# Problems in Binder Design: Covering the Two Cys-X-X-Cys-His Loops of a Cytochrome c

The target is cytochrome C from Sinimarinibacterium sp. CAU 1509, from a protein family that holds heme at Cys-X-X-Cys-His motifs. The binder covers three stretches of its surface. The first, Ala43 to Val50, includes one such motif and offers the acid Glu44, exposed backbone and the side chains of Cys48 and His49. The second, Gly74 to Asp80, is a loop with small residues and the acid Asp76. The third, Lys127 to Asp143, mixes small residues such as Ala133 and Ala136 with the charged Lys127, Arg140 and Asp143.

Target sequence: MRALTMLIRFSRLALLSAGLCAVSIGTAAAEQKQFPVDPTWQAECGSCHVAYPPQLLPAASWDRIFATLGDHFGSDATLDPAVAADLLRYAQTHAGRAANPAPLRITETRWFRHEHDEVPMATWQRKAIGSPANCAACHRQADTGDFSERGIRIPR

The binder is an 84-residue helical miniprotein. Helices 4 and 5 supply most of its contacts, while Asp10 in helix 2 and Leu71 in helix 6 add one each.

Starting binder sequence: MAEDVEKMSDEEVKRIVAEILSDPAVTDRLIEIAEKSPEFKKLAQRLKKMLRAYRNNPEIVLTQAAVNRKLIADILRVAEEEAA

Structure prediction before any mutation:
Amino acid sequence: MRALTMLIRFSRLALLSAGLCAVSIGTAAAEQKQFPVDPTWQAECGSCHVAYPPQLLPAASWDRIFATLGDHFGSDATLDPAVAADLLRYAQTHAGRAANPAPLRITETRWFRHEHDEVPMATWQRKAIGSPANCAACHRQADTGDFSERGIRIPR
Amino acid sequence: MAEDVEKMSDEEVKRIVAEILSDPAVTDRLIEIAEKSPEFKKLAQRLKKMLRAYRNNPEIVLTQAAVNRKLIADILRVAEEEAA
Repeated sequence: MRALTMLIRFSRLALLSAGLCAVSIGTAAAEQKQFPVDPTWQAECGSCHVAYPPQLLPAASWDRIFATLGDHFGSDATLDPAVAADLLRYAQTHAGRAANPAPLRITETRWFRHEHDEVPMATWQRKAIGSPANCAACHRQADTGDFSERGIRIPR
Repeated sequence: MAEDVEKMSDEEVKRIVAEILSDPAVTDRLIEIAEKSPEFKKLAQRLKKMLRAYRNNPEIVLTQAAVNRKLIADILRVAEEEAA
């Protein structure tokens, strides 16, 4: 089961830490998926969905997203040019690893598919979730940058 | 109403936001009022974007509304000014 696999991965991290130092069992029990929160990024990119951490896409993906804000996945997300320039710089500074091709959707990244491949389609289709892009439906502390397994609650 | 948003359940916030965003006349009026107020001018731009996003991905927008309660409180404050 995927949830059990996540717990096993979490436990294995703690066990590896215990092999080096017994004290680290407690701290290694949580897989660290905490991202910094920039207030401007949150305010400008978090009105309609969680303000996705820039680390979740490569810099080239952010370049393309900001170049096409007028048609942002079917919506107009156009920003004041000065604000957009500052936010693009922020995204480029904090971007994730390069990828070729660089995906425009976080849900199309290899790491996203790998981390969520245990989630059955029926779960994504639950009314309270609706889409794999609805991170905040399960990551209950996503607005504070916390995407750790501790913060997961999957709605029924 | 706006002051009570923090006390509401997620379900109640989602219902209120869905009622607003599902009615173009209400949404357009709120945008019009917000555009005239220096305090709410940026909110008007966000409302325009939220309306389009809601039509495409309603549950994502509603989930974020339940999390982003300051934004919803501001929307309700604009609505209260209309009623005044």

Every structure and every change in binding described here comes from computation, not from an experiment. In each round, swaps are made on the template, meaning the best design so far, and the result is compared with it. The first template is the starting binder.

## Round 1: Ala53→Asn

Problem: Ala53 lies in helix 4 of the binder, facing the first motif. What happens when it becomes Asn?

Solution: The swap is predicted to be severely damaging, and the template keeps Ala53. Alanine packs against the target's Cys48. With Asn, the model finds no reliable placement for the binder, perhaps because the larger, polar side chain does not fit in so close a spot.

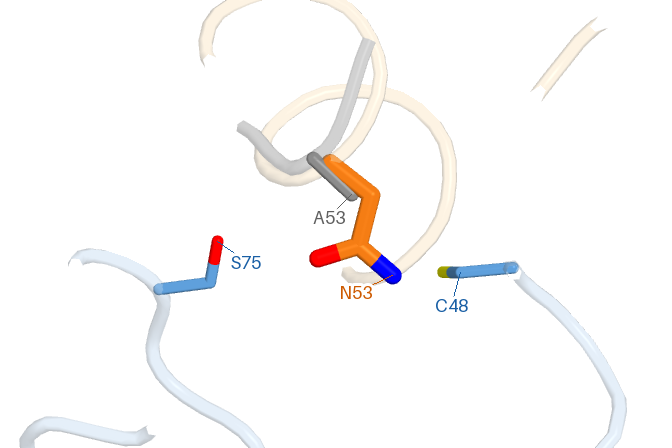
Ala53→Asn, with the variant laid onto the earlier pose; old side chain gray, new one orange, target residues Cys48 and Ser75 blue. Dashes in these pictures mark polar contacts in a single prediction; the discussion ignores those that don't recur across predictions.

## Round 2: Gln64→Leu

Problem: Gln64 is in helix 5. Leu is similar in size but cannot hydrogen-bond through its side chain. Does the exchange pay?

Solution: Predicted affinity falls steeply, so Gln64 stays. Its side chain hydrogen-bonds to the backbone of the target's Gly46 and Val50 and packs on Gly46, Cys48 and His49. The Leu variant has no dependable pose, and the likely reason is the loss of those hydrogen bonds.

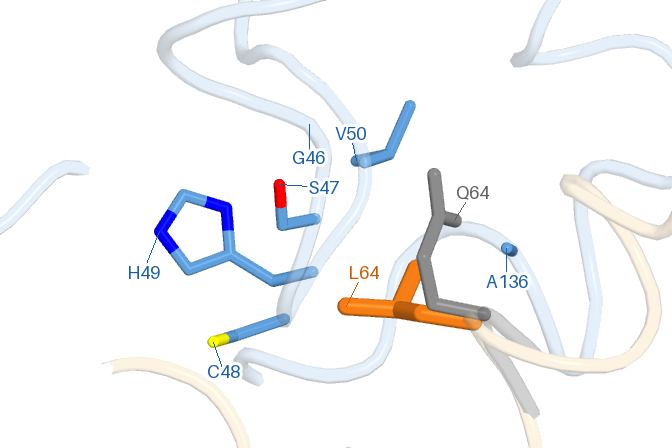
Gln64→Leu, with the variant laid onto the earlier pose, near target residues Gly46, Cys48, His49 and Val50.

## Round 3: Arg52→Ser

Problem: Arg52, in helix 4, faces the loop around the target's Asp76. What follows from trading a long, positive side chain for a short, neutral one?

Solution: The swap is predicted to be advantageous, and Ser52 enters the template. This is surprising on paper: Arg52 forms a salt bridge with Asp76, whereas Ser52 only grazes Gly74, Ser75 and Asp76. Met50 also loses its packing on Ser47. The contacts do not explain the gain.

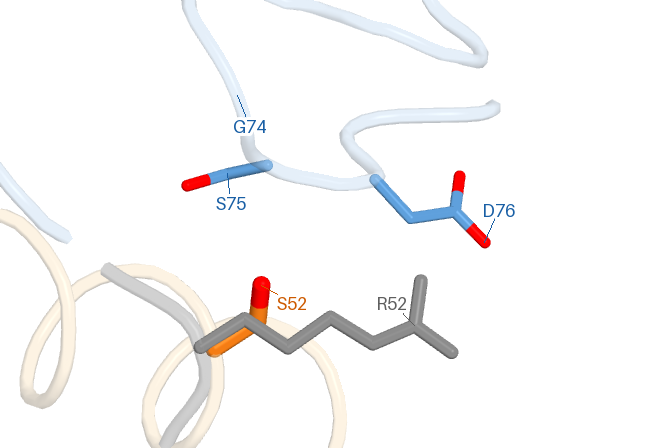
Arg52→Ser beside target residues Gly74, Ser75 and Asp76.

## Round 4: Val67→Leu

Problem: Val67 sits in helix 5, near the end of the target's third stretch. Does one more carbon matter?

Solution: The swap is tolerated, with predicted affinity essentially level, and the template retains Val67. Both side chains pack on the target's Asp143. Met50 regains contact with Ser47, but that brings no clear benefit. The two residues are alike in character, which fits the flat result.

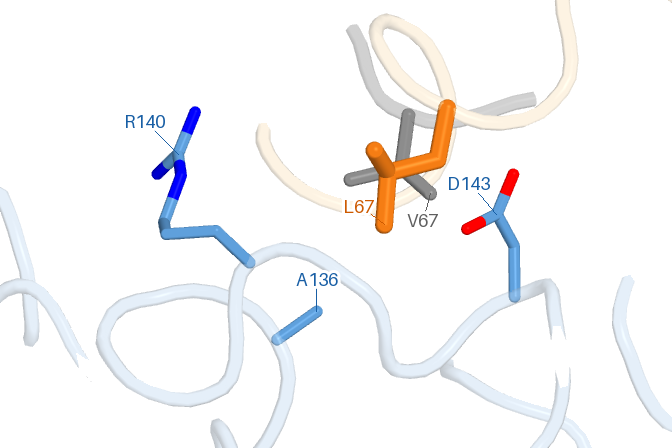
Val67→Leu near target residues Ala136, Arg140 and Asp143.

## Round 5: Leu71→Asp

Problem: Leu71 is in helix 6, at the margin of the interface. Can it become an acid?

Solution: Predicted affinity hardly moves, and the template stays with Leu71. Before and after the swap, the residue has only a glancing contact with the target's Ser47. A side chain with so little to do there can probably change character at small cost.

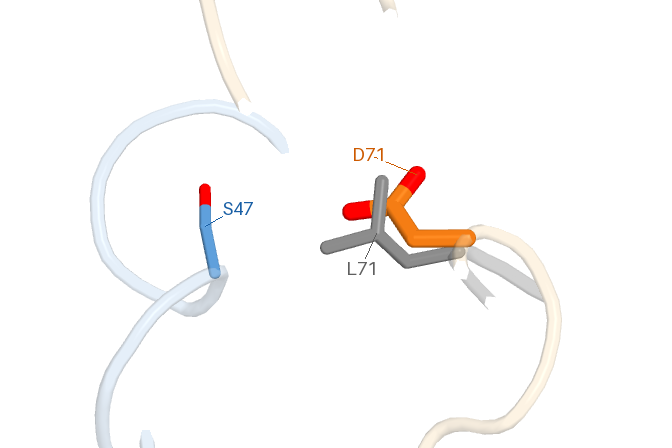
Leu71→Asp beside target residue Ser47.

## Round 6: Gln64→Met

Problem: Position 64 in helix 5 comes up again, now with Met, which is flexible and about as long as Gln. Is length enough?

Solution: This swap is computed to be highly unfavorable, and Gln64 remains. In the template it hydrogen-bonds to the backbone of Gly46 and Val50 and packs on Cys48 and His49. With Met the predicted pose is again unreliable. Met matches the length but not the hydrogen bonding, the probable weakness it shares with Leu.

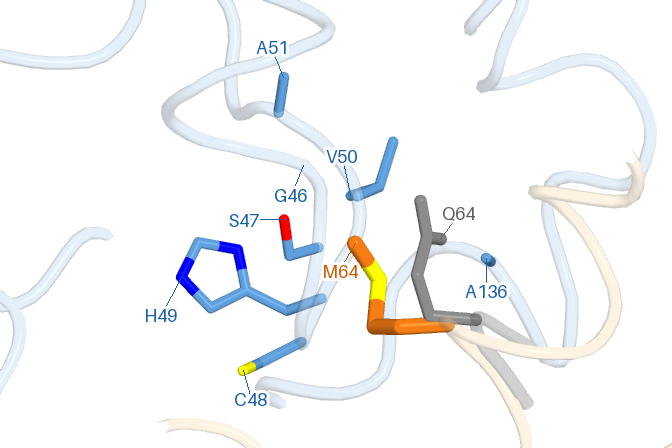
Gln64→Met, with the variant laid onto the earlier pose, near target residues Gly46, Cys48, His49 and Val50.

## Round 7: Glu59→Lys

Problem: Glu59 opens the contact surface of helix 5, close to the target's Lys127. What does reversing its charge do?

Solution: Predicted affinity drops heavily, and Glu59 is kept. Glu packs on Lys127 and Ala128, while Lys merely brushes Gly130. Elsewhere, Lys42 gives up its salt bridge with Glu44, and Ile60 its packing on His49 and Ala133. New packing by Asn56, Gln64 and Val67 does not compensate. Repulsion between the new Lys and Lys127 may contribute.

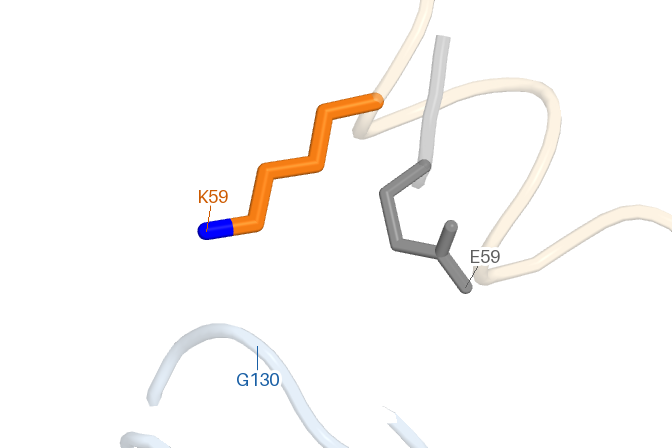
Glu59→Lys, with the old binder laid onto the new pose, near target residue Gly130.

## Round 8: Thr63→Asn

Problem: Thr63, in the middle of helix 5, has both a hydroxyl and a methyl group. Will the more polar Asn serve?

Solution: The swap is predicted to be very damaging, so Thr63 stays. Thr hydrogen-bonds to the target's Asn134 and packs on Asn134, Ala136 and Ala137; Asn keeps only the packing on Asn134. Gln64 and Asn68 gain backbone hydrogen bonds, yet the balance is poor. Asn lacks the methyl group that suits the alanines, a plausible cause.

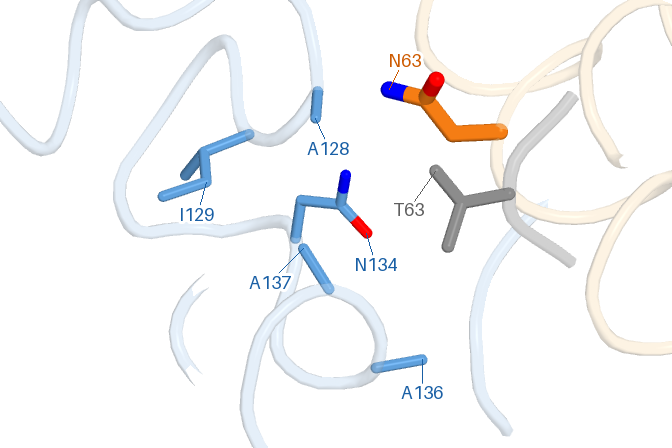
Thr63→Asn near target residues Asn134, Ala136 and Ala137.

## Round 9: Ile60→Glu

Problem: Ile60 is in helix 5, facing the first and third stretches of the target. Could a charged residue take its place?

Solution: Predicted affinity decreases markedly, and Ile60 remains. Ile packs on His49, Ala133 and Asn134. Glu still touches the last two but loses His49, and Glu59 no longer packs on Ala128. Placing a charge where a greasy side chain was packed is probably costly.

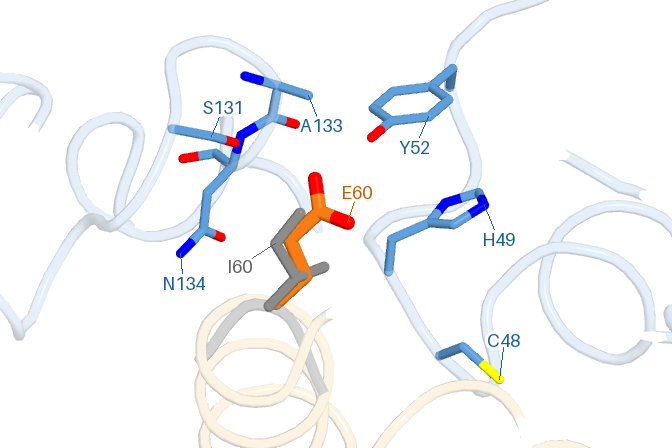
Ile60→Glu near target residues His49, Ala133 and Asn134.

## Round 10: Glu59→Ile + Ala66→Val + Val67→Leu

Problem: Three helix 5 positions change together, each to a nonpolar residue. What is the joint effect?

Solution: The combination is computed to be favorable, and all three swaps join the template. Ile59 lies lightly along Lys127 to Gly130 and Asn134, where Glu59 packed on Lys127 and Ala128. Val66 just reaches Arg140, and Leu67 packs on Ala136 instead of Asp143. Gln64 and Asn68 gain hydrogen bonds to the backbone of His49 and Gly46. More nonpolar surface may help, but this round cannot divide the credit.

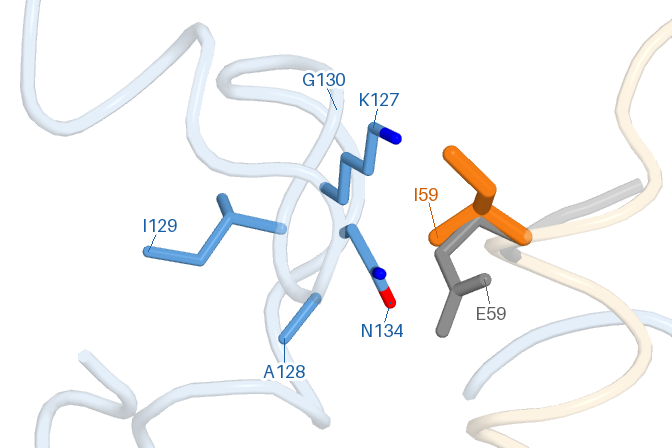
Glu59→Ile near target residues Lys127, Ala128, Ile129, Gly130 and Asn134.

## Round 11: Ser52→Asp

Problem: Ser52 in helix 4 becomes an acid, next to the target's Asp76. Is that a liability?

Solution: The result is neutral: predicted affinity stays about where it was, and Ser52 is retained. Asp actually makes firmer contacts, packing on Ser75 and hydrogen-bonding to the backbone of Asp76. Its negative charge near that of Asp76 may offset them.

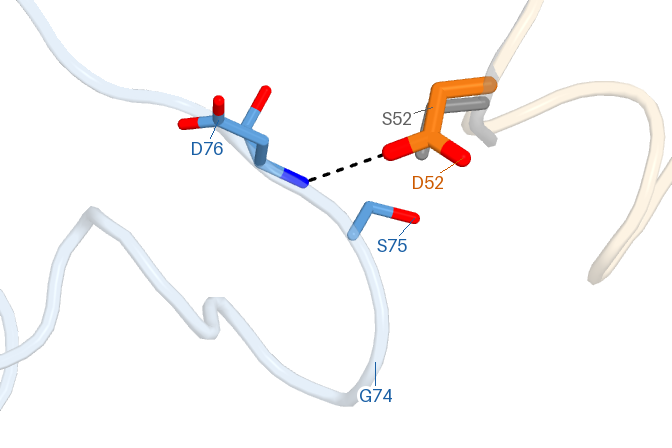
Ser52→Asp beside target residues Gly74, Ser75 and Asp76.

## Round 12: Ile60→Ser

Problem: Position 60 returns, this time with a small, uncharged, polar residue. Is it an acceptable stand-in for Ile?

Solution: Predicted affinity falls, and the template holds on to Ile60. Its packing on His49, Ala133 and Asn134 disappears, replaced by one hydrogen bond to the backbone of Cys48. Arg46 also stops packing on Ser47. Ser is probably too small to fill the space.

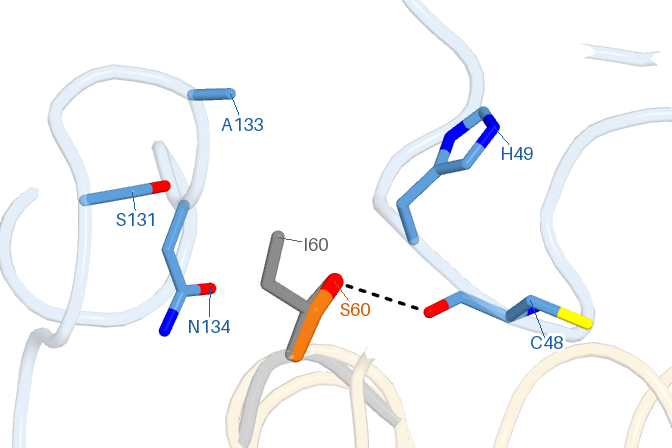
Ile60→Ser near target residues Cys48, His49, Ala133 and Asn134.

## Round 13: Lys49→Arg

Problem: Lys49, in helix 4, lies between the target's first and second stretches. Does it matter which positive residue sits there?

Solution: Predicted affinity rises, and Arg49 joins the template. Lys packs on Ala77 and hydrogen-bonds to the backbone of Thr78. Arg turns to Glu44 instead, with a salt bridge and a backbone hydrogen bond, and packs on Ala77 and Leu79. Lys42 loses its own salt bridge with Glu44. Arg's larger, multiply hydrogen-bonding head group likely helps it serve both stretches.

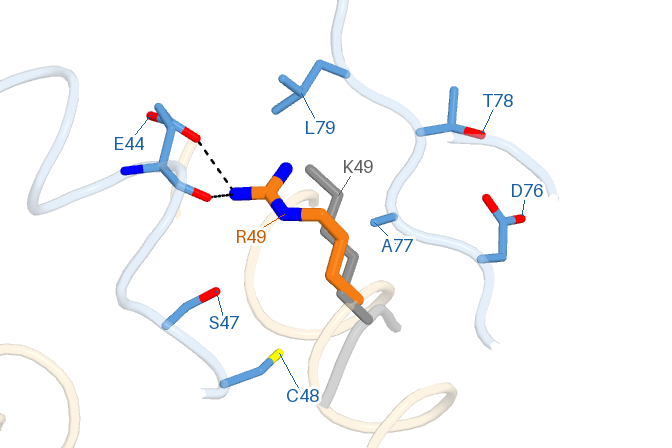
Lys49→Arg near target residues Glu44, Ala77, Thr78 and Leu79.

## Round 14: Val66→Lys

Problem: Val66 in helix 5 is close to both Arg140 and Asp143 of the target. Would a positive charge find a partner?

Solution: It does, yet the swap is predicted to be profoundly damaging, and Val66 stays. Lys66 forms a salt bridge with Asp143 and a hydrogen bond to the backbone of Arg140, but the whole pose shifts. Asp10 loses its salt bridge with Arg140, and Arg49 its hydrogen bond to the backbone of Glu44. Crowding a positive charge near Arg140 may be part of the problem.

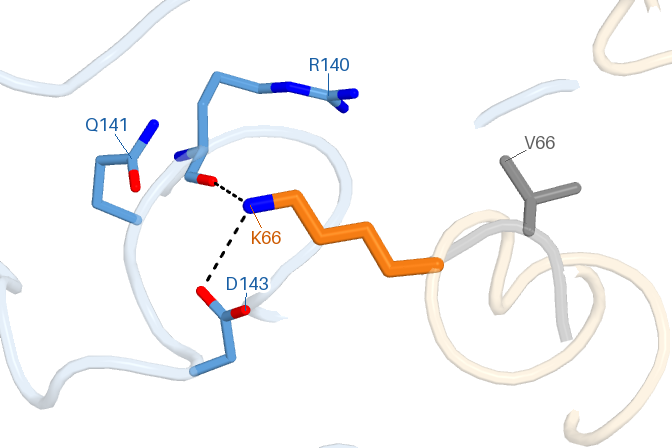
Val66→Lys, with the old binder laid onto the new pose, near target residues Arg140 and Asp143.

## Round 15: Gln64→His

Problem: His, unlike Leu and Met, can hydrogen-bond through its side chain. Can it replace Gln64?

Solution: The swap is computed to be unfavorable, so Gln64 remains. Both residues hydrogen-bond to the backbone of Gly46, His49 and Val50, and both pack on Cys48, His49 and Val50. The listed contacts are identical and leave the loss unexplained.

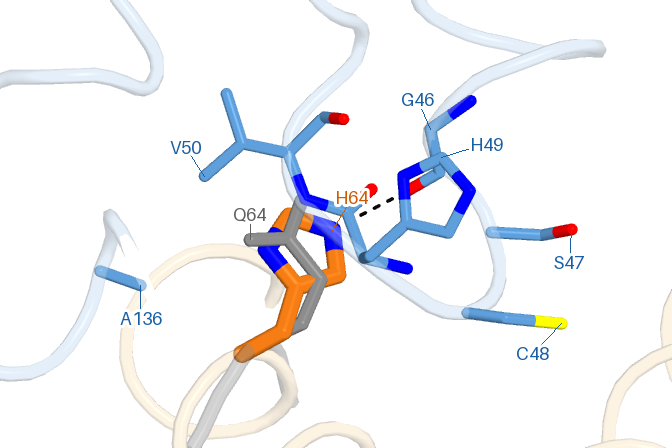
Gln64→His near target residues Gly46, Cys48, His49 and Val50.

## Round 16: Arg46→Asp + Ile59→Asp + Leu67→Lys

Problem: One helix 4 position and two in helix 5 all become charged. How does the set fare?

Solution: Predicted affinity plunges, and none of the three is adopted. Asp46 loses Arg46's salt bridge with Glu44, Asp59 makes only faint contacts, and Lys67 hydrogen-bonds to the backbone of Arg140 while sitting near its like charge. Contacts by Arg49, Ser52 and Asn56 also thin out. Unfavorable charge pairing is a likely factor, though the swaps cannot be judged separately.

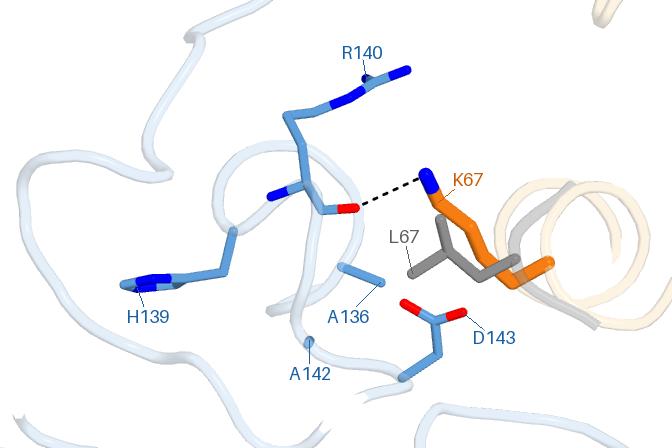
Leu67→Lys near target residues Ala136, Arg140 and Asp143.

## Round 17: Arg55→Lys + Ala65→Gln + Leu71→Pro

Problem: Two of these positions, 55 and 65, have no steady contact with the target; Leu71 packs on Ser47. Is the trio harmless?

Solution: Far from it: the set is predicted to be drastically damaging, and the template is unchanged. The model gives no trustworthy pose, so there are no new contacts to read. Proline commonly disrupts helices and is a reasonable suspect, but nothing here isolates it.

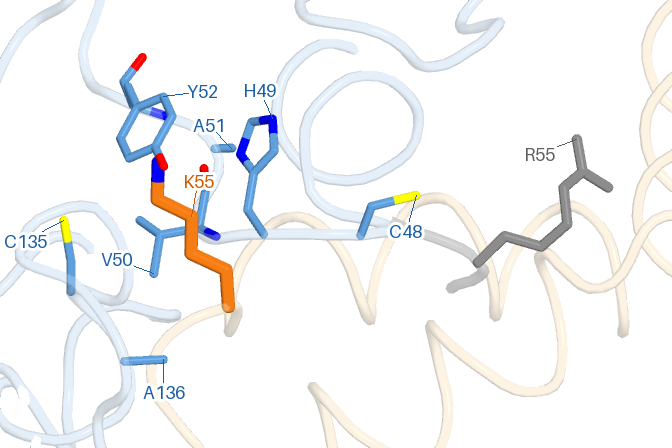
Arg55→Lys, with the variant laid onto the earlier pose, near target residues Cys48, His49 and Ala136.

## Round 18: Ile59→Glu

Problem: Position 59 goes back to its original Glu while the rest of the template stays put. Does Ile59 matter by itself?

Solution: It appears to, since predicted affinity decreases and Ile59 is kept. Glu packs on Ala128, whereas Ile only skims Lys127, Ala128, Ile129 and Asn134. Gln64 also loses its packing on Val50. Ile's nonpolar character may suit this mixed surface better, although the contacts at position 59 alone would not have said so.

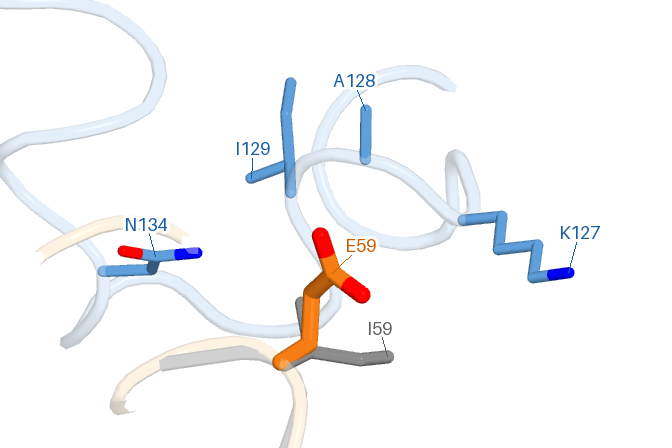
Ile59→Glu near target residues Lys127, Ala128, Ile129 and Asn134.

## The best design

The best design is the template from the Lys49→Arg round. It differs from the starting binder by Lys49→Arg, Arg52→Ser, Glu59→Ile, Ala66→Val and Val67→Leu, and its predicted affinity is far higher.

Final binder sequence: MAEDVEKMSDEEVKRIVAEILSDPAVTDRLIEIAEKSPEFKKLAQRLKRMLSAYRNNPIIVLTQAVLNRKLIADILRVAEEEAA

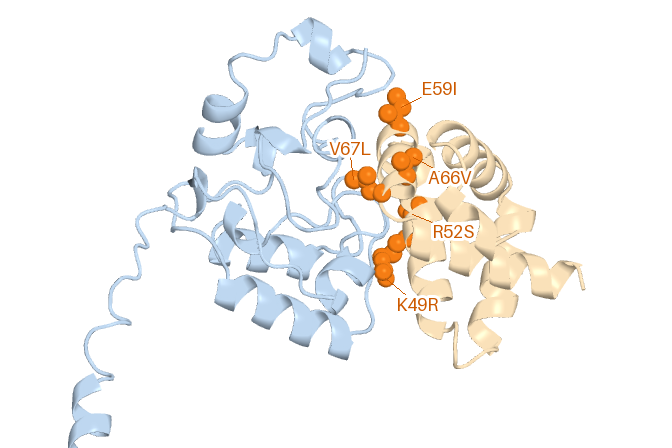
The whole final complex, target pale blue and binder pale orange, with the side chains that differ from the start as orange spheres.

## What this target wants from a binder

The predictions favor a nonpolar and hydrogen-bonding core in helix 5, flanked by positive charge in helix 4. Position 64 wants Gln: Leu and Met fail badly, and His falls short even with the same contacts. Position 60 wants a bulky nonpolar residue such as Ile, not Glu or Ser. Position 63 favors Thr over Asn, and position 53 favors small Ala over Asn.

Near Glu44, Arg at 49 is preferred to Lys. Arg46 also pairs with Glu44, but its loss was tried only alongside other swaps. Near Asp76, position 52 does better with Ser than with Arg, and Asp does about as well as Ser, so a salt bridge there is no guarantee of a gain.

At 59, Ile is favored over Glu, and Lys is worse than Glu. Next to Arg140, Lys at 66 is best avoided; Val there was never tested alone. Position 67 accepts Val or Leu, while the case against Lys rests on a combined round. Position 71 tolerates Asp, and the doubt about Pro likewise comes from a combination.